User: A tyrosine sits on a strand of my target, a bacterial acyl-CoA thioester hydrolase, and a 64-residue minibinder is designed to lie against it. How do the two meet?

Target: MSKTYAMKIKAAPEDIDELGHVNNAVWVKWIQDVATAHWTAVADPAHADAYLWVVTRHEIDYRGNVHEGETVVAHTWVGEAPRGARFDRMIEFLGPDGKVKVAARTTWAIIDRTSGRILRVPKDVAEPFL

Starting binder: MRPREATYAFPEEEAWLPWPGVLVNLPPQRDADGRWRPKALVEVLSSEIRDGREILRVRYLRED

Co-folded model of the target and the binder:
């Protein structure tokens, strides 16, 4: 079973649309913030120095709304080992009622900082997340 | 060697709602016993809601 990472995010006034809830585009930002936080917290510093990640695909389900001042808890994990250069990440955001408000699957590609090339995900880079 | 453990308390309205094995990167803060703790990556050992608070028992994986 993959290790799960949790992160809190509070909805700020600038995150709120005219309907009084978190804007759909803001969820994309939060998805990436959570993934970055997990990488930063867990990854070997040498790997962080050697590699960077880019998103190639987001799949997002908007199931409920979050309002100004509410705190969500993101839970994120990787469900499967990398497939070549691709590493999928799952994210679920729980609202104050403990229900999933947004769920997502994000596909990342790894880039070697020195060469600029997309690489197959190295086993030792992926292992701490599996 | 035994890993270090601690207990943290959070207001229920700001609960983490985790389960055993979840990793959390906790900011610098006081633990449930009032001891100041630096930023730390922890693994949740247990979680419960009691008297308006979330009580987390954790194991330290890494501290700054």
């Amino acid at each position: 079973m993959s290790k799960t990472y949790a992160m809190k995010i509070k909805a700020a006034p600038e995150d709120i649309d005219e309907l009084g809830h978190v804007n759909n585009a803001v969820w994309v930002k939060w998805i990436q913030d959570v993934a970055t936080a997990h990488w930063t917290a867990v990854a070997d510093p040498a790997h962080a120095d050697a590699y960077l990640w880019v998103v190639t695909r987001h799949e997002i389900d908007y199931r409920g709304n979050v309002h100004e001042g509410e705190t969500v808890v993101a839970h994120t994990w990787v469900g499967e080992a990398p497939r070549g250069a691709r590493f999928d990440r799952m994210i679920e955001f729980l609202g104050p009622d403990g229900k999933v408000k947004v769920a997502a699957r994000t596909t990342w590609a790894i880039i070697d900082r020195t060469s600029g090339r997309i690489l197959r995900v190295p086993k030792d880079v992926a292992e701490p997340f599996l | 060697m035994r890993p270090r453990e601690a207990t943290y308390a959070f207001p229920e309205e700001e609960a983490w709602l985790p389960w055993p094995g979840v990793l959390v990167n906790l900011p610098p803060q006081r633990d449930a016993d009032g001891r100041w703790r630096p930023k730390a990556l922890v693994e949740v050992l247990s979680s419960e809601i009691r008297d308006g608070r979330e009580i987390l028992r954790v194991r330290y994986l890494r501290e700054d």

Advisor: Nothing here is measured: every structure and every effect on binding is a computed prediction. The binder's second strand pairs with that target strand, Leu23 making backbone hydrogen bonds to target Thr4 and Ala6. Binder Leu23 and Asn25 rest against the tyrosine, Tyr5, while loop residues Trp16 and Trp19 cover neighbouring surface. Binder Leu41 and Arg62 reach Ala41 on a target helix.

User: Does p.Val22Tyr + p.Leu41Phe leave the binder's affinity intact?

Advisor: No, predicted affinity drops. Binder Val22 lies against target Thr4, and Leu41, on the fifth strand, against target Ala41. The variant cannot be placed reliably. The rings may be too bulky, but the trial does not separate them.

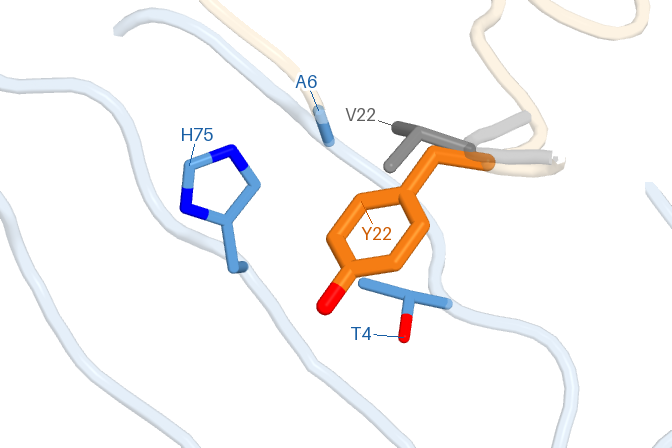
Binder p.Val22Tyr is overlaid on the earlier pose, with the old side chain gray, the new one orange, and target Thr4, Ala6 and His75 blue. Dashes in these pictures mark polar contacts in a single prediction; the text counts only contacts that most of the models share.

User: What verdict would you give p.Arg62Leu?

Advisor: Neutral; predicted binding is about flat, so the start remains the running best. Leucine cannot reproduce a side-chain hydrogen bond from this binder loop to the backbone of target Ala41. That bond may matter little, though the variant's placement is uncertain.

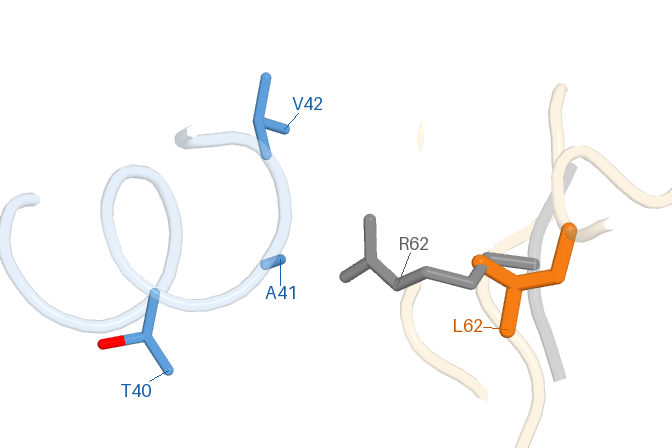
Binder p.Arg62Leu is shown with target Thr40, Ala41 and Val42.

User: Does p.Asn25Thr give the target a stronger partner?

Advisor: No, a weaker one is predicted. Binder Asn25 leans on target Tyr5. Threonine usually suits strands, and without a dependable pose the contacts do not explain the loss.

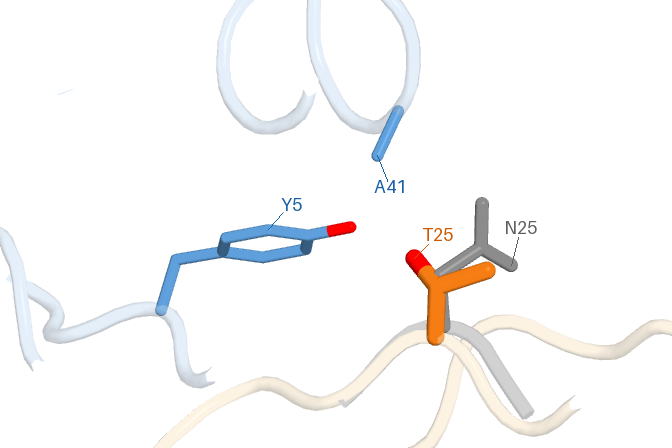
Binder p.Asn25Thr is overlaid on the earlier pose beside target Tyr5 and Ala41.

User: Would p.Asn25Ile be expected to raise or lower binding?

Advisor: Lower it, most likely. No trustworthy pose emerges here either. Simply putting a greasier side chain beside target Tyr5 appears insufficient.

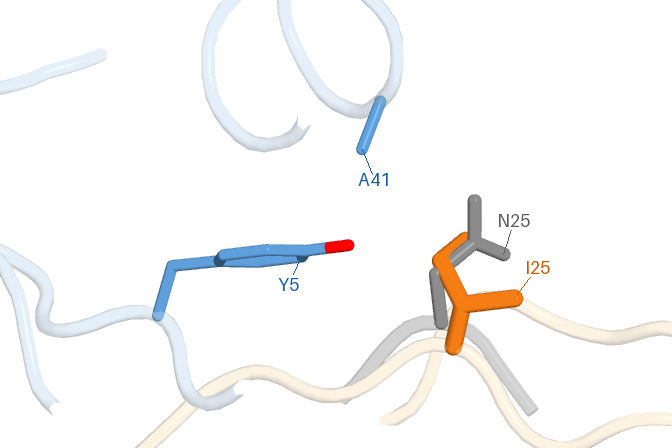
Binder p.Asn25Ile is shown with target Tyr5 and Ala41.

User: Does p.Glu14Met + p.Arg62Ala make this a weaker binder?

Advisor: Yes, weaker in the prediction. These binder loop residues originally hydrogen-bond to target Lys8 and Ala41 respectively; their new contacts are unresolved. Since leucine is tolerated at 62, losing glutamate's charge near the lysine is a plausible cause, though not an isolated one.

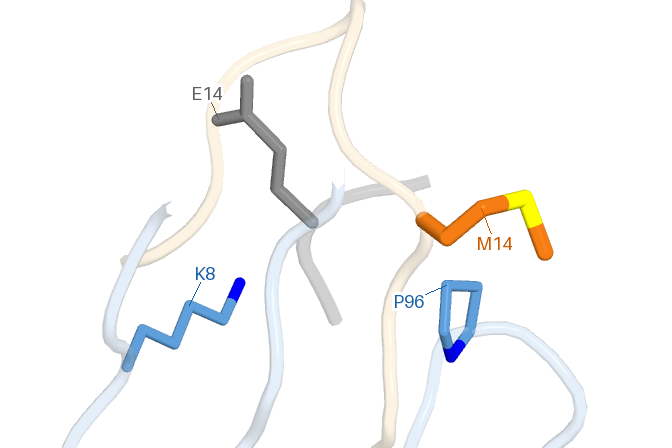
Binder p.Glu14Met is shown with target Lys8 and Pro96.

User: Does affinity survive p.Trp16Tyr + p.Leu23Arg?

Advisor: No, computed affinity falls. Binder Trp16 covers target Ala6, Met7 and Lys8, and Leu23 sits in the strand pairing. The variant has no reliable placement. A charge against target Tyr5 could be costly, but this trial alone cannot assign blame.

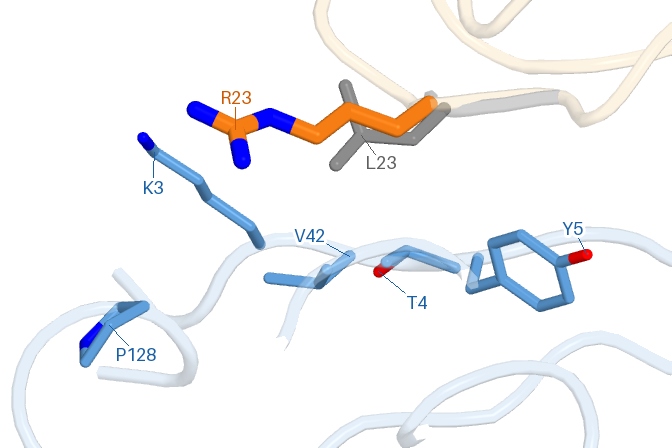
Binder p.Leu23Arg is overlaid on the earlier pose near target Lys3, Thr4, Tyr5 and Val42.

User: What is the verdict on p.Leu17Phe + p.Val24Ser?

Advisor: Unfavourable; modelled binding goes down. Binder loop residue Leu17 only grazes target His75, Leu94 and Gly98, and Val24 brushes target Ala6. The new contacts are uncertain; serine may weaken the second strand, or phenylalanine may crowd the loop.

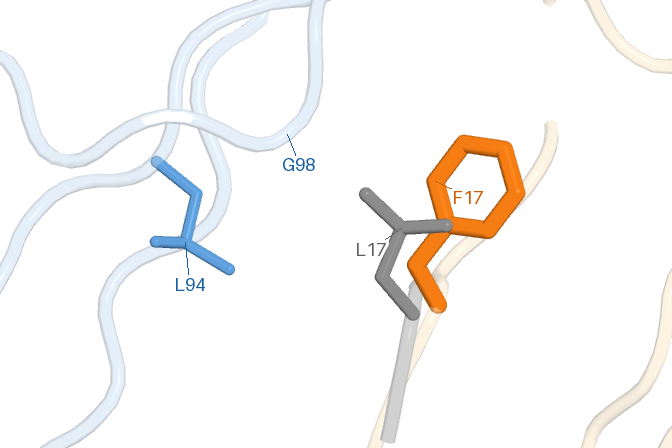
Binder p.Leu17Phe is overlaid on the earlier pose beside target Leu94 and Gly98.

User: Does p.Trp16Tyr alone make a stronger partner?

Advisor: Yes, a stronger one is predicted, and it becomes the running best. Binder Tyr16 keeps tryptophan's contact with target Ala6 and Lys8, loses that with Met7, and adds a backbone-involving hydrogen bond with target His75. The smaller ring may let the loop settle better. This also points to p.Leu23Arg as the liability in the earlier pair.

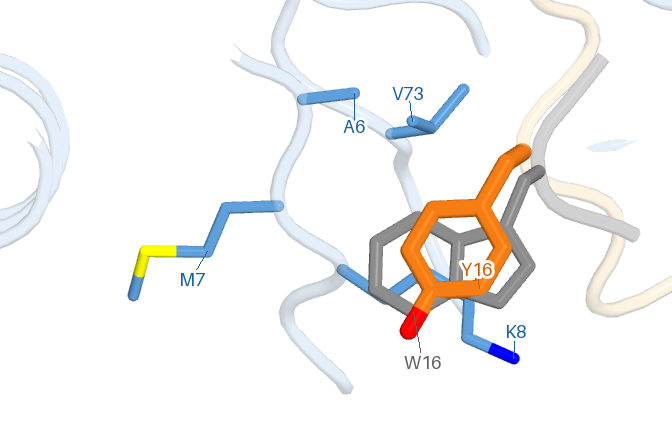
Binder p.Trp16Tyr is shown with target Ala6, Met7, Lys8 and Val73.

User: Relative to the running best, would p.Pro18Ala + p.Asn25Pro raise or lower binding?

Advisor: Raise it, by the prediction, and both mutations carry forward. Binder Pro25 touches target Met7 as well as Tyr5, and binder Leu17 now settles against target Val73 and Leu94. Loop position 18 has no lasting target contact before or after. Proline's compact ring may fit where threonine and isoleucine do not, but Ala18 could also help by relaxing the loop.

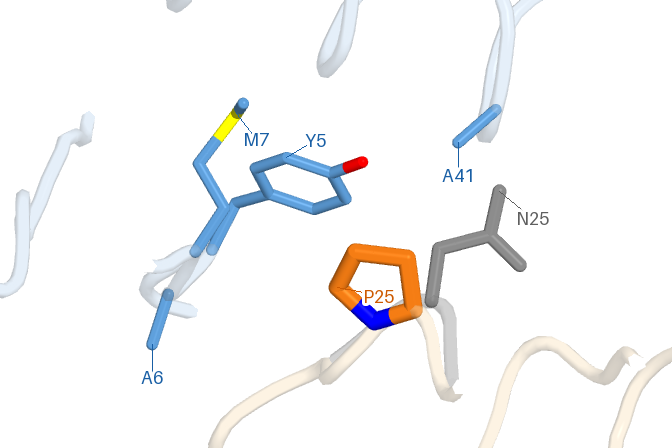
Binder p.Asn25Pro is shown with target Tyr5, Ala6, Met7 and Ala41.

User: Is the binder weaker with p.Val22Thr + p.Arg62Phe?

Advisor: Not weaker, just about equivalent in the prediction, and neither is kept. Binder Thr22 extends valine's contact with target Thr4 to Tyr5 and Ala6, while Phe62 lets go of target Ala41. Other contacts come and go, so gains and losses may cancel.

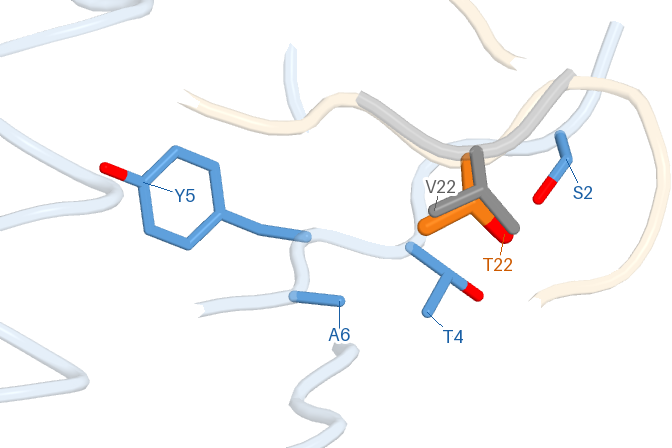
Binder p.Val22Thr is shown with target Ser2, Thr4, Tyr5 and Ala6.

User: Does p.Gly21Gln + p.Val22His leave affinity intact?

Advisor: No, predicted affinity drops sharply. Binder Gly21 skims target Lys3 and Thr4, and Val22 rests on Thr4. The variant finds no convincing pose, perhaps because larger side chains obstruct the strand pairing.

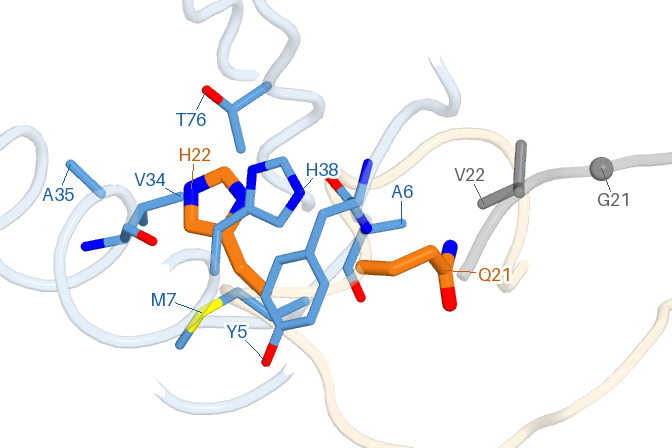
Binder p.Gly21Gln + p.Val22His is overlaid on the earlier pose, with target residues including Tyr5, Ala6, Met7 and His38.

User: How would you judge p.Glu13Ile + p.Leu23Phe?

Advisor: Very unfavourable; computed binding falls a long way. Binder Phe23 keeps leucine's backbone bonds and contacts, and even reaches target Val42. However, binder loop position 13 loses its faint touch on target Pro96, and binder Leu17 leaves target Val73. These small changes do not readily explain so large a loss.

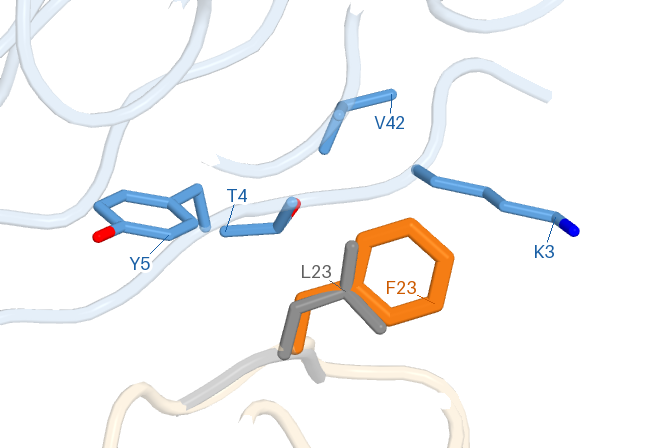
Binder p.Leu23Phe is shown with target Lys3, Thr4, Tyr5 and Val42.

User: Does p.Leu23Arg + p.Ile49Val give the target a stronger partner?

Advisor: No, a far weaker one is predicted, with no dependable placement. Binder Leu23 lies against target Lys3 and Tyr5, whereas Ile49, on the fifth strand, has no stable target contact. Arginine is the likelier culprit, replacing hydrophobic packing with a positive charge near a lysine, although it is never tried alone.

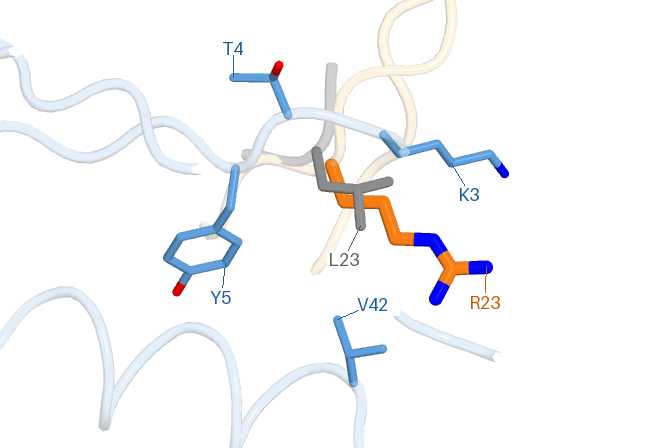
Binder p.Leu23Arg is overlaid on the earlier pose near target Lys3, Thr4, Tyr5 and Val42.

User: Should p.Leu17Arg + p.Asp64Arg raise or lower binding?

Advisor: It is expected to raise it, and this becomes the running best. Binder Arg17 keeps target Leu94, trades Val73 for Gly98, and hydrogen-bonds to the backbone of Pro96. At the binder's tail, Arg64 bonds to the backbone of target Ala41, where aspartate has no lasting contact. Binder Glu13 also settles onto target Pro96. Arginine's long reach suits exposed carbonyls, so either mutation or both may contribute.

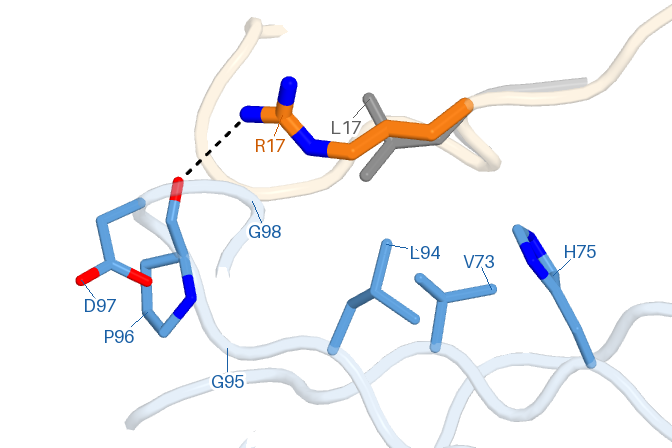
Binder p.Leu17Arg is shown with target Val73, His75 and Leu94 through Gly98.

User: Does p.Arg17Leu + p.Leu41Tyr weaken the binder?

Advisor: Yes, it is predicted to be much weaker, and its pose is unclear. Leucine cannot supply arginine's side-chain bond to target Pro96, and tyrosine may crowd the spot where binder Leu41 meets target Tyr5 and Ala41. Both trials with a ring at 41 fare badly, though each includes another mutation.

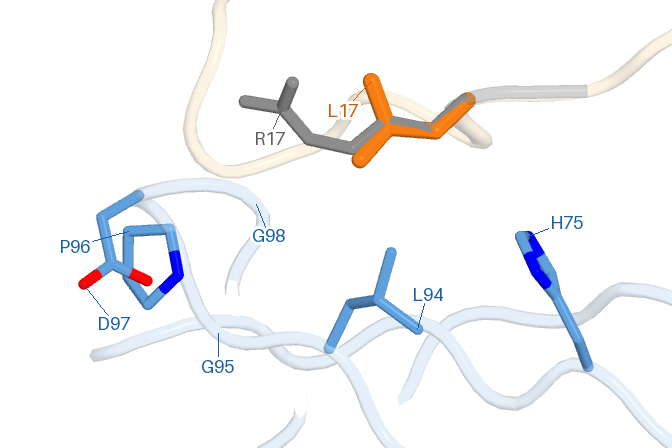
Binder p.Arg17Leu is overlaid on the earlier pose beside target His75 and Leu94 through Gly98.

User: Is affinity intact after p.Tyr8Phe?

Advisor: Yes, predicted affinity is about the same, and the running best stays. Neither ring at this position on the binder's first strand engages the target steadily, so the hydroxyl seems unimportant to the interface.

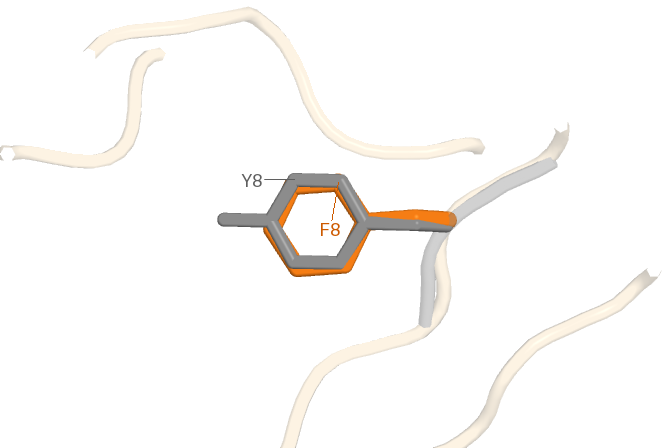
Binder p.Tyr8Phe is shown with no target residue near enough to draw.

User: What verdict would you give p.Trp19Thr + p.Arg64Trp?

Advisor: Unfavourable; predicted binding goes down. Binder Thr19 loses tryptophan's coverage of target Thr4 and His75, and Trp64 touches target Ala41 without arginine's hydrogen bond. Binder Glu13 also leaves target Pro96. A new contact between binder Trp36 and target Met7 apparently cannot compensate.

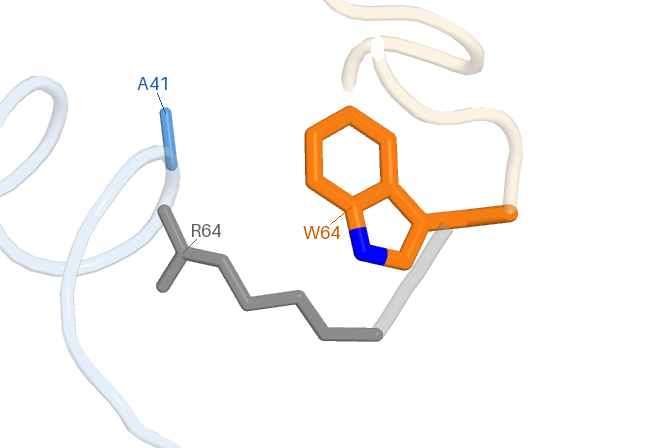
Binder p.Arg64Trp is shown beside target Ala41, with the old binder overlaid on the new pose.

User: Which design is best overall?

Advisor: The one carrying p.Trp16Tyr + p.Leu17Arg + p.Pro18Ala + p.Asn25Pro + p.Asp64Arg. It is predicted to bind far better than the start, with a confidently modelled interface.

Final binder: MRPREATYAFPEEEAYRAWPGVLVPLPPQRDADGRWRPKALVEVLSSEIRDGREILRVRYLRER

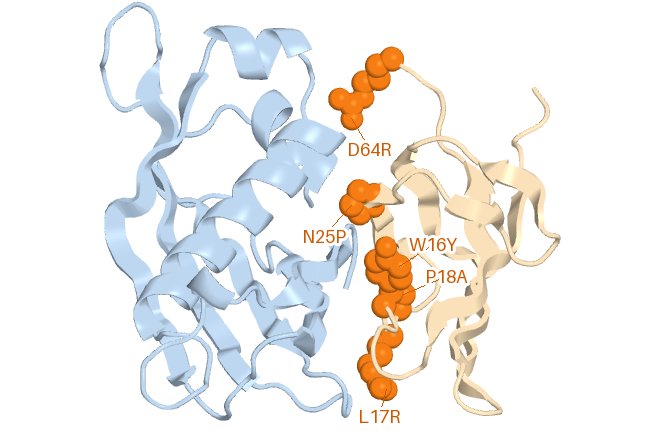
The final complex has the target in pale blue and the binder in pale orange, with side chains that differ from the start as orange spheres.

User: What does this target want from a binder?

Advisor: The predictions favour a strand paired with target Thr4 and Ala6, with modest nonpolar side chains around target Tyr5: binder Leu23, Pro25 and Leu41. Binder position 22 appears to suit a small residue such as valine or threonine.

In the binder's loop, they favour Tyr16 across target Ala6 to Lys8, the only gain traced to a single mutation, alongside Glu14 by target Lys8 and Trp19 over target Thr4 and His75. At the edges, they favour long hydrogen-bond donors, with binder Arg17 and Arg64 reaching the backbone at target Pro96 and Ala41.

They disfavour threonine or isoleucine at binder position 25. On the less certain evidence of paired mutations, they also disfavour bulk at 21 and 22, arginine or phenylalanine at 23, aromatic rings at 41, and a small residue in place of Trp19.